# Side-chain swaps in a minibinder against ribosomal protein bL17

The target was bL17, a protein of the large ribosomal subunit, from Clostridium kluyveri. The site spanned helices, strands and loops, mixing arginines with nonpolar side chains.

Target sequence: MAQHRKLGLPSDHRRAMLRNLVTSFLKHGKIQTTVTRAKEARSLAEKMITLAKRGDLHARRQVLSFVTEEEVVKNLFTNIAPKYAERNGGYTRMYKIGPRRGDGAELVILELV

Starting minibinder, 63 residues: MTLEEAFKRLLEVLPDENAEKSYELAKEEFKDYDEDGKYSEEEVREMIDDFYDYINIKRLKNQ

The two are predicted to dock like this:
């Protein structure tokens, strides 16, 4: 049976985009998005880093259920999480870069520290 | 508003490039959306943010 695509709903698309946004953040070390999206992405990304610091099978499964690219998961556990072994939270920083063209939404950059 | 009207709003947040190309990208990203559907202002605002994030992620993948 061929895979079916679900009729798109804004809330479903938003949830999928949030997973992709966090995956992209972990992949590249920074993202540019609206302040609201950055706050959501920050919370989830720090959760992923904390899980990766635990390093056990349950933590790996939780990360795999959310992060959409396996290579990003591998890098998270192998390279990213060890960088923060001595830190408890506060793995990211955010700074404003001004309003978005067209509608004036506040844009920020979210970075790994 | 209609899906067509929502796409017009999506295009307003991007840099001026080829509008036809940008419209094609919106159709691809939102291809599962109901063409006959009606969308609230809140839903369209979420779509604008999703489209903005989609474009930026896509640009990173192409680099």
């Amino acid at each position: 049976m061929a895979q079916h695509r679900k009729l798109g709903l804004p809330s479903d698309h938003r949830r999928a985009m949030l997973r992709n946004l966090v995956t992209s953040f972990l992949k590249h070390g920074k993202i540019q998005t609206t302040v609201t999206r950055a706050k959501e992405a920050r919370s989830l990304a720090e959760k992923m880093i904390t899980l990766a610091k635990r390093g056990d099978l349950h933590a790996r499964r939780q990360v795999l259920s959310f992060v959409t690219e396996e290579e990003v998961v591998k890098n998270l556990f192998t390279n990213i999480a060890p960088k923060y072994a001595e830190r408890n939270g506060g793995y990211t920083r955010m700074y404003k870069i001004g309003p978005r063209r067209g509608d004036g939404a506040e844009l920020v950059i979210l970075e790994l520290v | 508003m209609t899906l067509e009207e929502a796409f017009k709003r999506l295009l307003e947040v991007l840099p001026d490039e080829n509008a036809e190309k940008s419209y094609e990208l919106a159709k691809e990203e939102f291809k599962d959306y109901d063409e006959d559907g009606k969308y609230s202002e809140e839903e369209v605002r979420e779509m604008i943010d999703d489209f903005y994030d989609y474009i930026n992620i896509k640009r990173l993948k192409n680099q």

All structures and outcomes here were computed rather than measured, and real binding may differ.

The binder's third helix made most of the starting contacts, with acidic side chains facing target Arg14, Arg37 and Arg100. The end of its first helix met the target's Arg101 loop, while its second helix and the following loop lay against target Pro10 and His13.

## Glu43→Asp and Glu46→Asp

Both swaps shortened acids on the third helix. Glu43 had rested on target Pro10, and Glu46 had formed salt bridges with target Arg14 and Arg37. The design scored slightly above the start and became the current lead. Asp43 stayed on Pro10, while Asp46 kept a backbone hydrogen bond to Arg37 but lost the bridges. Binder Val13 gained contact with target Gly102, perhaps reflecting a small change in seating.

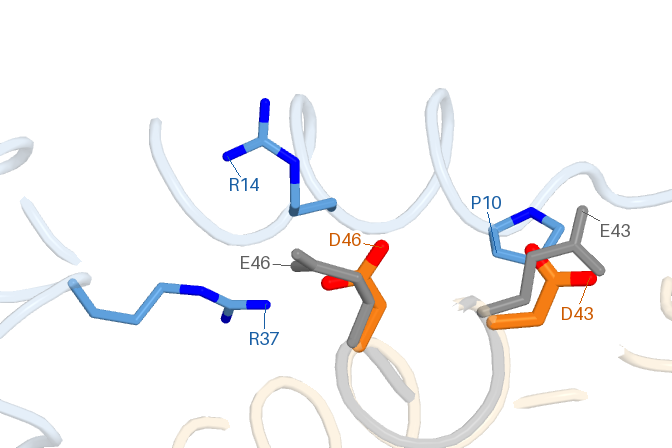
Glu43→Asp and Glu46→Asp beside target Pro10, Arg14 and Arg37, with old side chains gray, new ones orange and target residues blue. Throughout, dashed lines are the polar contacts of just the one model drawn; some don't hold up in repeat predictions, and the text doesn't count them.

## Asp36→Asn

This swap neutralized a loop residue with no steady hold on the target. It was predicted to strengthen binding and was carried forward. Asn36 made no lasting contact either, so the interface did not explain the gain.

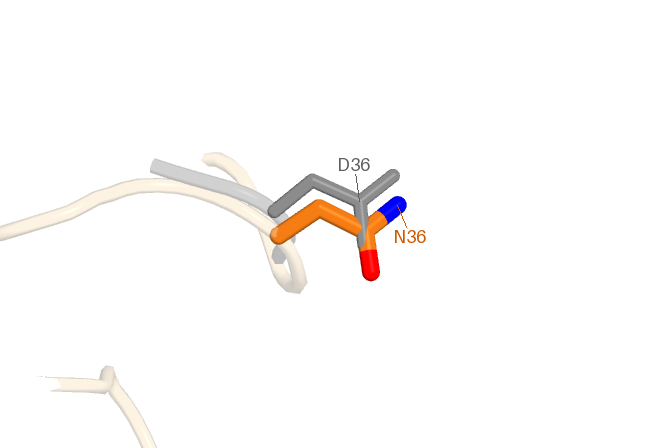
Asp36→Asn, with no target residue close enough to draw.

## Asp16→Pro and Asn56→Thr

Loop residue Asp16 had no regular partner, and Asn56, on the third helix, only grazed target Gln32. The result was a poorer predicted binder. Pro16 brushed target Arg101 and Thr56 settled against Gln32, but backbone hydrogen bonds from binder Glu29 and Asp46 to target His13 and Arg37 disappeared. Those losses may have outweighed the new contacts.

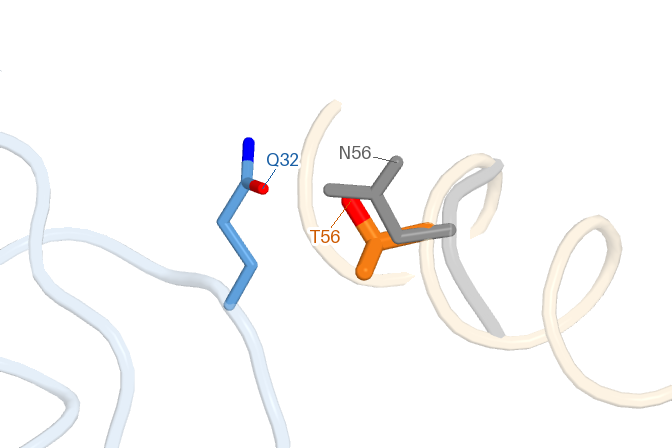
Asn56→Thr beside target Gln32.

## Asp43→Tyr and Ile57→Phe

Aromatic rings replaced Asp43, which lay on target Pro10, and Ile57, which nestled among target Asn20, Leu21 and Ser24. This design scored far below the current lead. It could not be placed reliably on the target, possibly because one or both rings were too bulky for the third helix to seat.

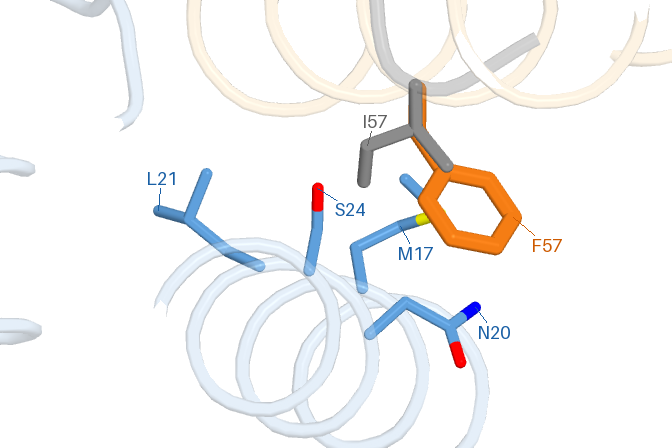
Ile57→Phe with target Met17, Asn20, Leu21 and Ser24.

## Phe30→His and Tyr33→Met

Phe30, on the second helix, touched target His13, and loop residue Tyr33 covered target Gly8, Pro10 and His13. Replacing both was expected to reduce affinity. The new side chains kept those partners, although binder Glu29 lost contacts with His13. The original rings may have supported this patch better than a polar histidine and a flexible methionine.

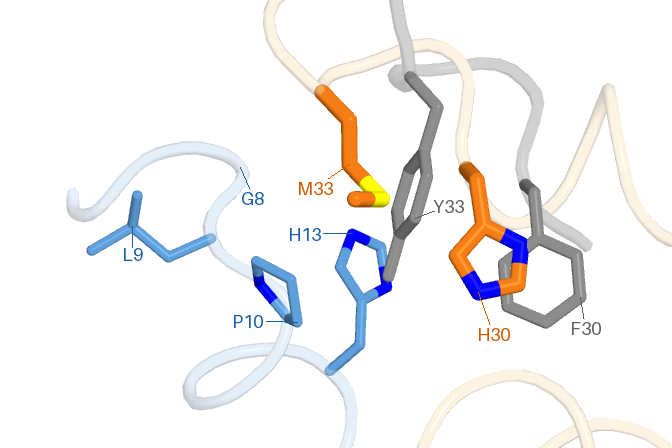
Phe30→His and Tyr33→Met with target Gly8, Leu9, Pro10 and His13.

## Asp43→Val and Asp49→Asn

Asp43 sat on target Pro10, while Asp49 bridged to target Arg100, touched Arg37 and lay near the like-charged Asp103. Without these two acids, the design was predicted to bind more weakly. Val43 met target Lys6 instead, Asn49 held Arg100 by a hydrogen bond, and binder Tyr33 left target Pro10 and His13. Either the lost charge pair or the disturbed packing could have been responsible.

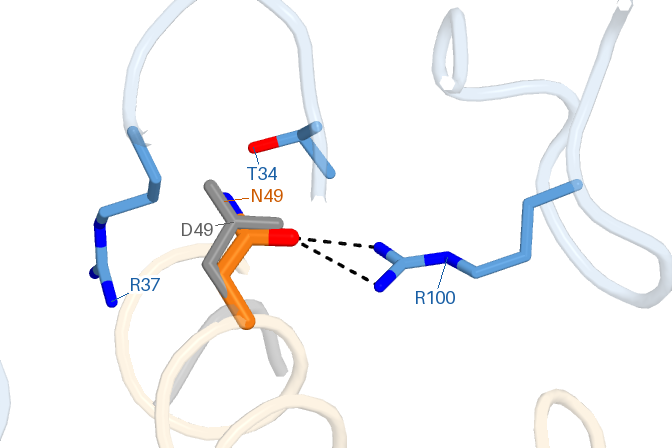
Asp49→Asn with target Thr34, Arg37 and Arg100.

## Asn56→Thr

Here Asn56, in glancing contact with target Gln32, was swapped alone. Predicted binding was essentially unchanged, and the current lead stayed. Thr56 also only skimmed Gln32, apparently offering nothing that asparagine lacked.

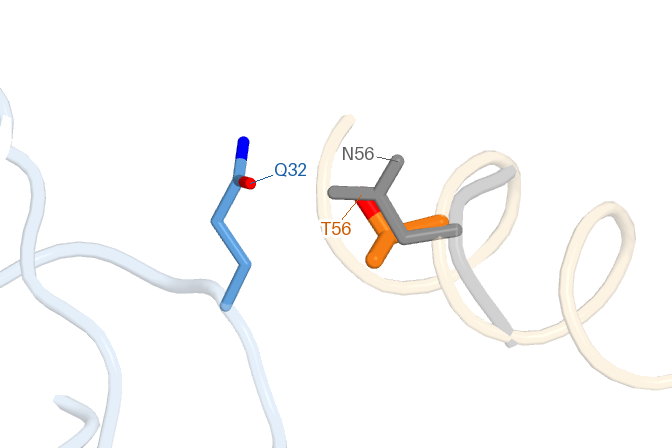
Asn56→Thr next to target Gln32.

## Val13→Gly and Tyr33→Asp

Val13, on the first helix, leaned on target Arg100 and Asp103, and Tyr33 lay across target Gly8, Pro10 and His13. The swaps were predicted to weaken binding greatly. No dependable binding mode emerged, plausibly because nonpolar packing had been stripped from two separate patches.

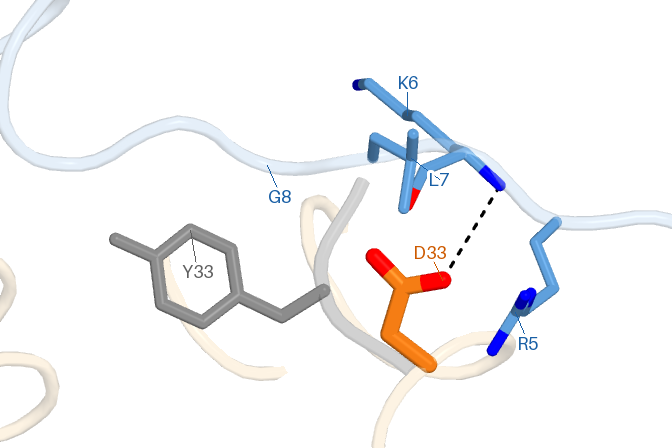
Tyr33→Asp, with the old binder laid onto the new pose, near target Arg5, Lys6, Leu7 and Gly8.

## Glu12→Pro and Asp16→Pro

Glu12, near the end of the first helix, lightly touched target Arg101 and Gly102, while Asp16 had no steady contact. This design was a better predicted binder and became the current lead. The backbones of binder Pro12 and Leu14 now hydrogen-bonded to Arg101, and Pro16 rested against it. Proline restricts backbone motion, so the pair may have held this segment in a shape suited to the arginine. Neither swap was tested alone.

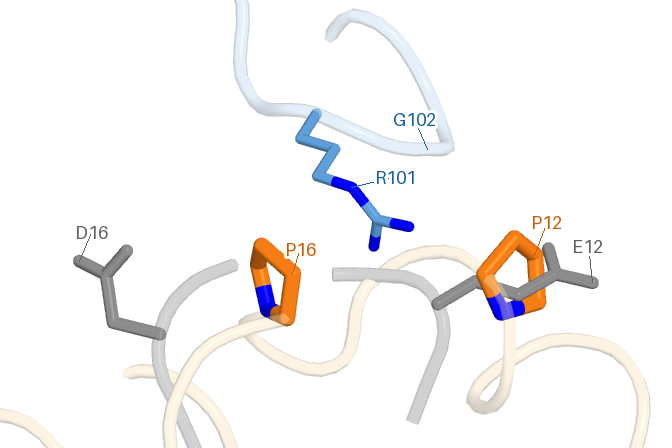
Glu12→Pro and Asp16→Pro with target Arg101 and Gly102.

## Ala26→Val and Arg59→Lys

Neither Ala26, on the second helix, nor Arg59, on the third, consistently reached the target. The design was probably a poorer predicted binder. The replacements found no partners, but binder Pro12 and Leu14 lost their hydrogen bonds to target Arg101, suggesting an indirect effect through the fold.

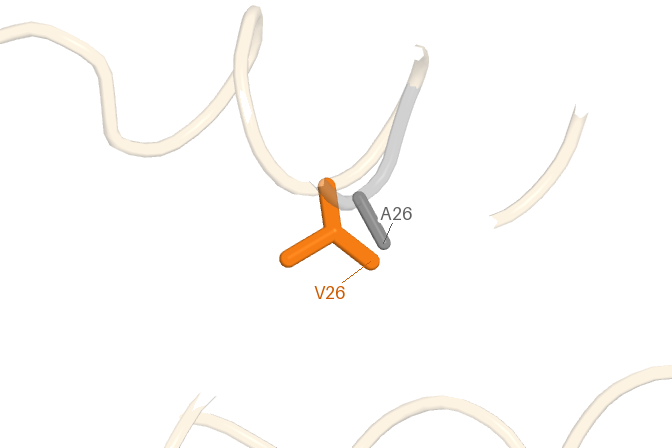
Ala26→Val, with no target residue within drawing range.

## Asp46→Glu and Asp53→Tyr

In the current lead, Asp46 bridged to target Arg14 and Arg37. Asp53 also paired with Arg37, hydrogen-bonded to target Thr33 and touched Met17 and Leu21. The swaps were expected to reduce affinity sharply, and no convincing complex formed. Since the starting design had accommodated Glu46, the likelier cause was a large, neutral tyrosine at position 53.

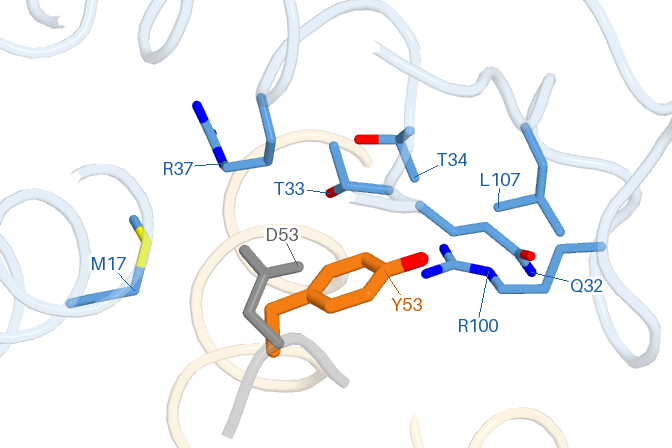
Asp53→Tyr among target residues including Met17, Thr33 and Arg37.

## Pro12→Tyr and Tyr33→Ile

Pro12 bonded through its backbone to target Arg101, and Tyr33 covered target Gly8, Pro10 and His13. The design scored below the current lead. Tyr12 kept the bond, but Ile33 reached only target Leu9 and Pro10, and binder Leu60 left target His28. This again suggested a preference for tyrosine at 33, though losing the proline may also have mattered.

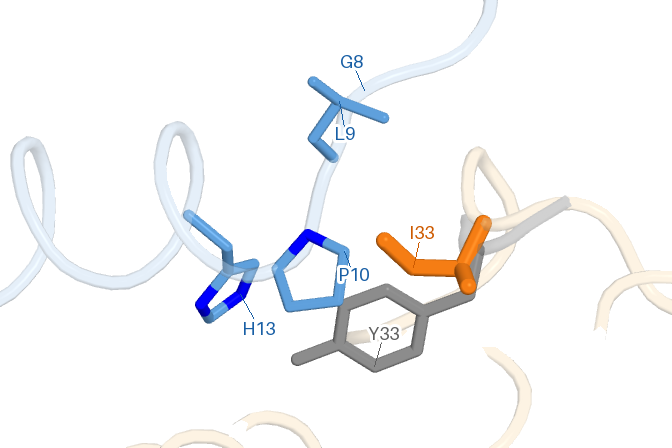
Tyr33→Ile with target Gly8, Leu9, Pro10 and His13.

## Asn56→Thr with Pro12 and Pro16 in place

Asn56 still just reached target Gln32 when this swap was repeated. This time it was predicted to weaken binding. Thr56 made the same faint contact, but binder Pro12 and Leu14 lost their bonds to target Arg101, and binder Tyr39 left target Pro10. The effect seemed to depend on the surrounding sequence, with no local explanation.

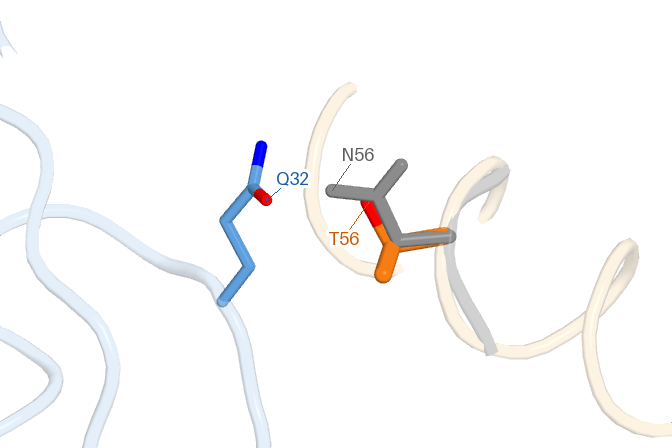
Asn56→Thr alongside target Gln32.

## Asp49→Trp

Tryptophan replaced the third-helix acid that paired with target Arg100. The design was predicted to bind far more weakly and had no trustworthy placement. Lost charge and added bulk probably both contributed, consistent with the milder setback in the design carrying Asn49.

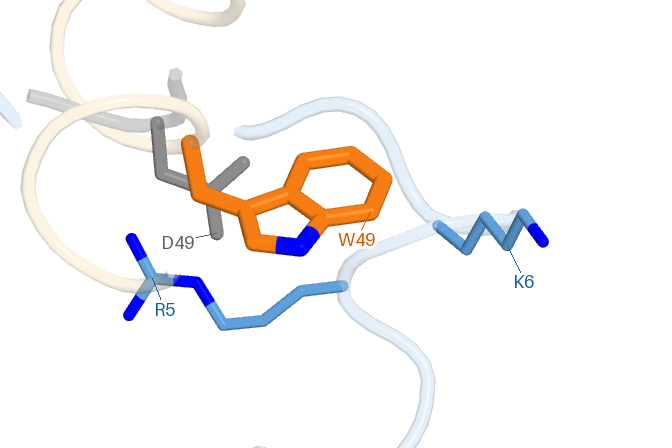
Asp49→Trp, with the old binder laid onto the new pose, near target Arg5 and Lys6.

## Pro16→Glu and Asp50→Gln

Pro16 rested on target Arg101. Asp50, on the third helix, touched target His13 and Met17, bonded to the Arg14 backbone and bridged to Arg37. The result was a much poorer predicted binder. Glu16 still touched Arg101, and Gln50 kept most contacts and added a hydrogen bond to His13, but the salt bridge was gone. That loss was a plausible cause, as was a looser loop without proline.

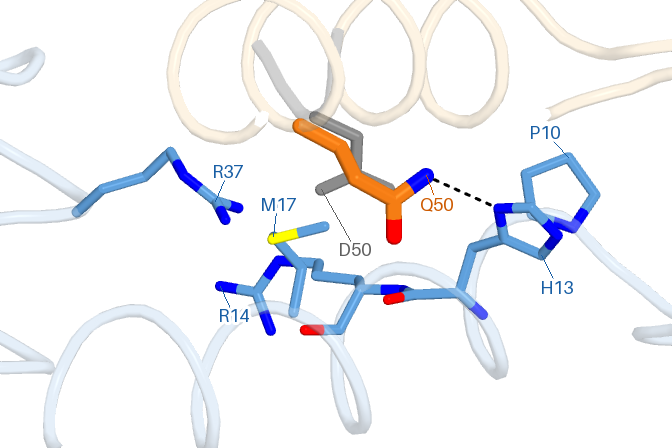
Asp50→Gln with target Pro10, His13, Arg14, Met17 and Arg37.

## Tyr33→Ser and Asp46→Trp

These swaps removed the ring over target Gly8, Pro10 and His13 and the acid between target Arg14 and Arg37. The design scored far below the current lead, and its position on the target was uncertain. Serine was probably too small for its patch, and tryptophan ill suited to replacing a charge partner.

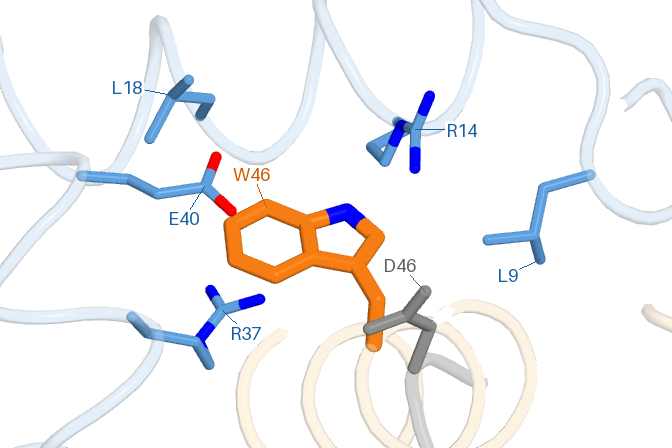
Asp46→Trp with target Leu9, Arg14, Leu18, Arg37 and Glu40.

## Asp46→Gln and Ile48→Lys

Asp46 paired with target Arg14 and Arg37, while nearby Ile48 grazed target Arg100 and Asp103. Together the swaps were expected to reduce affinity substantially. Gln46 kept only the backbone bond to Arg37, and Lys48 remained peripheral. Removing an acid and adding a base likely worsened the match to this arginine-rich surface.

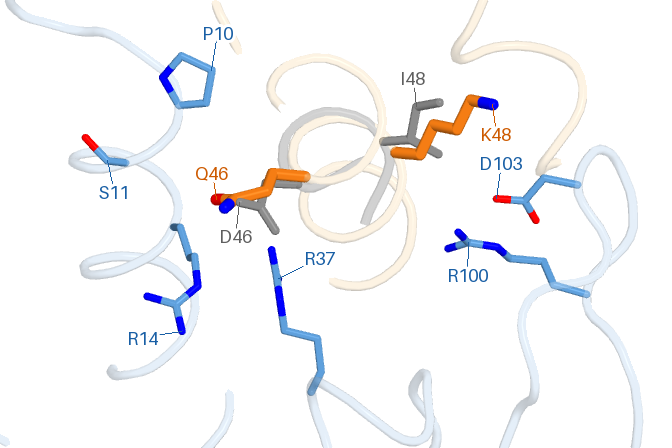
Asp46→Gln and Ile48→Lys with target residues including Arg14, Arg37, Arg100 and Asp103.

## What bL17 wants from a binder

The best design carried Glu12→Pro, Asp16→Pro, Asp36→Asn, Glu43→Asp and Glu46→Asp. It scored far above the start, and its interface was predicted with moderate confidence.

Final sequence: MTLEEAFKRLLPVLPPENAEKSYELAKEEFKDYDENGKYSEEDVRDMIDDFYDYINIKRLKNQ

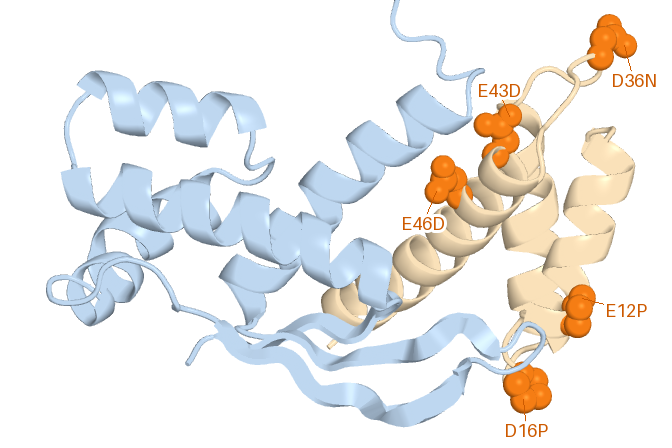
The final complex, with the target pale blue, the binder pale orange and side chains that differ from the start as orange spheres.

The predictions favored short acids along the binder's third helix: Asp46, Asp49, Asp50 and Asp53 facing target Arg14, Arg37 and Arg100. Binder Tyr52, Ile57 and Leu60 added packing beside them, though their individual roles went untested. On one flank, the favored binder laid Tyr33 over target Pro10 and His13. On the other, it set Val13 against target Arg100 and met Arg101 with backbone hydrogen bonds from a segment bounded by Pro12 and Pro16. Away from the interface, Asn36 was preferred to aspartate for reasons that remained unclear.

The predictions disfavored designs that neutralized the central acids, added bulky rings to the third helix's contact face or replaced Tyr33. Most of those swaps came in pairs, so the overall pattern was firmer than the case for any single position.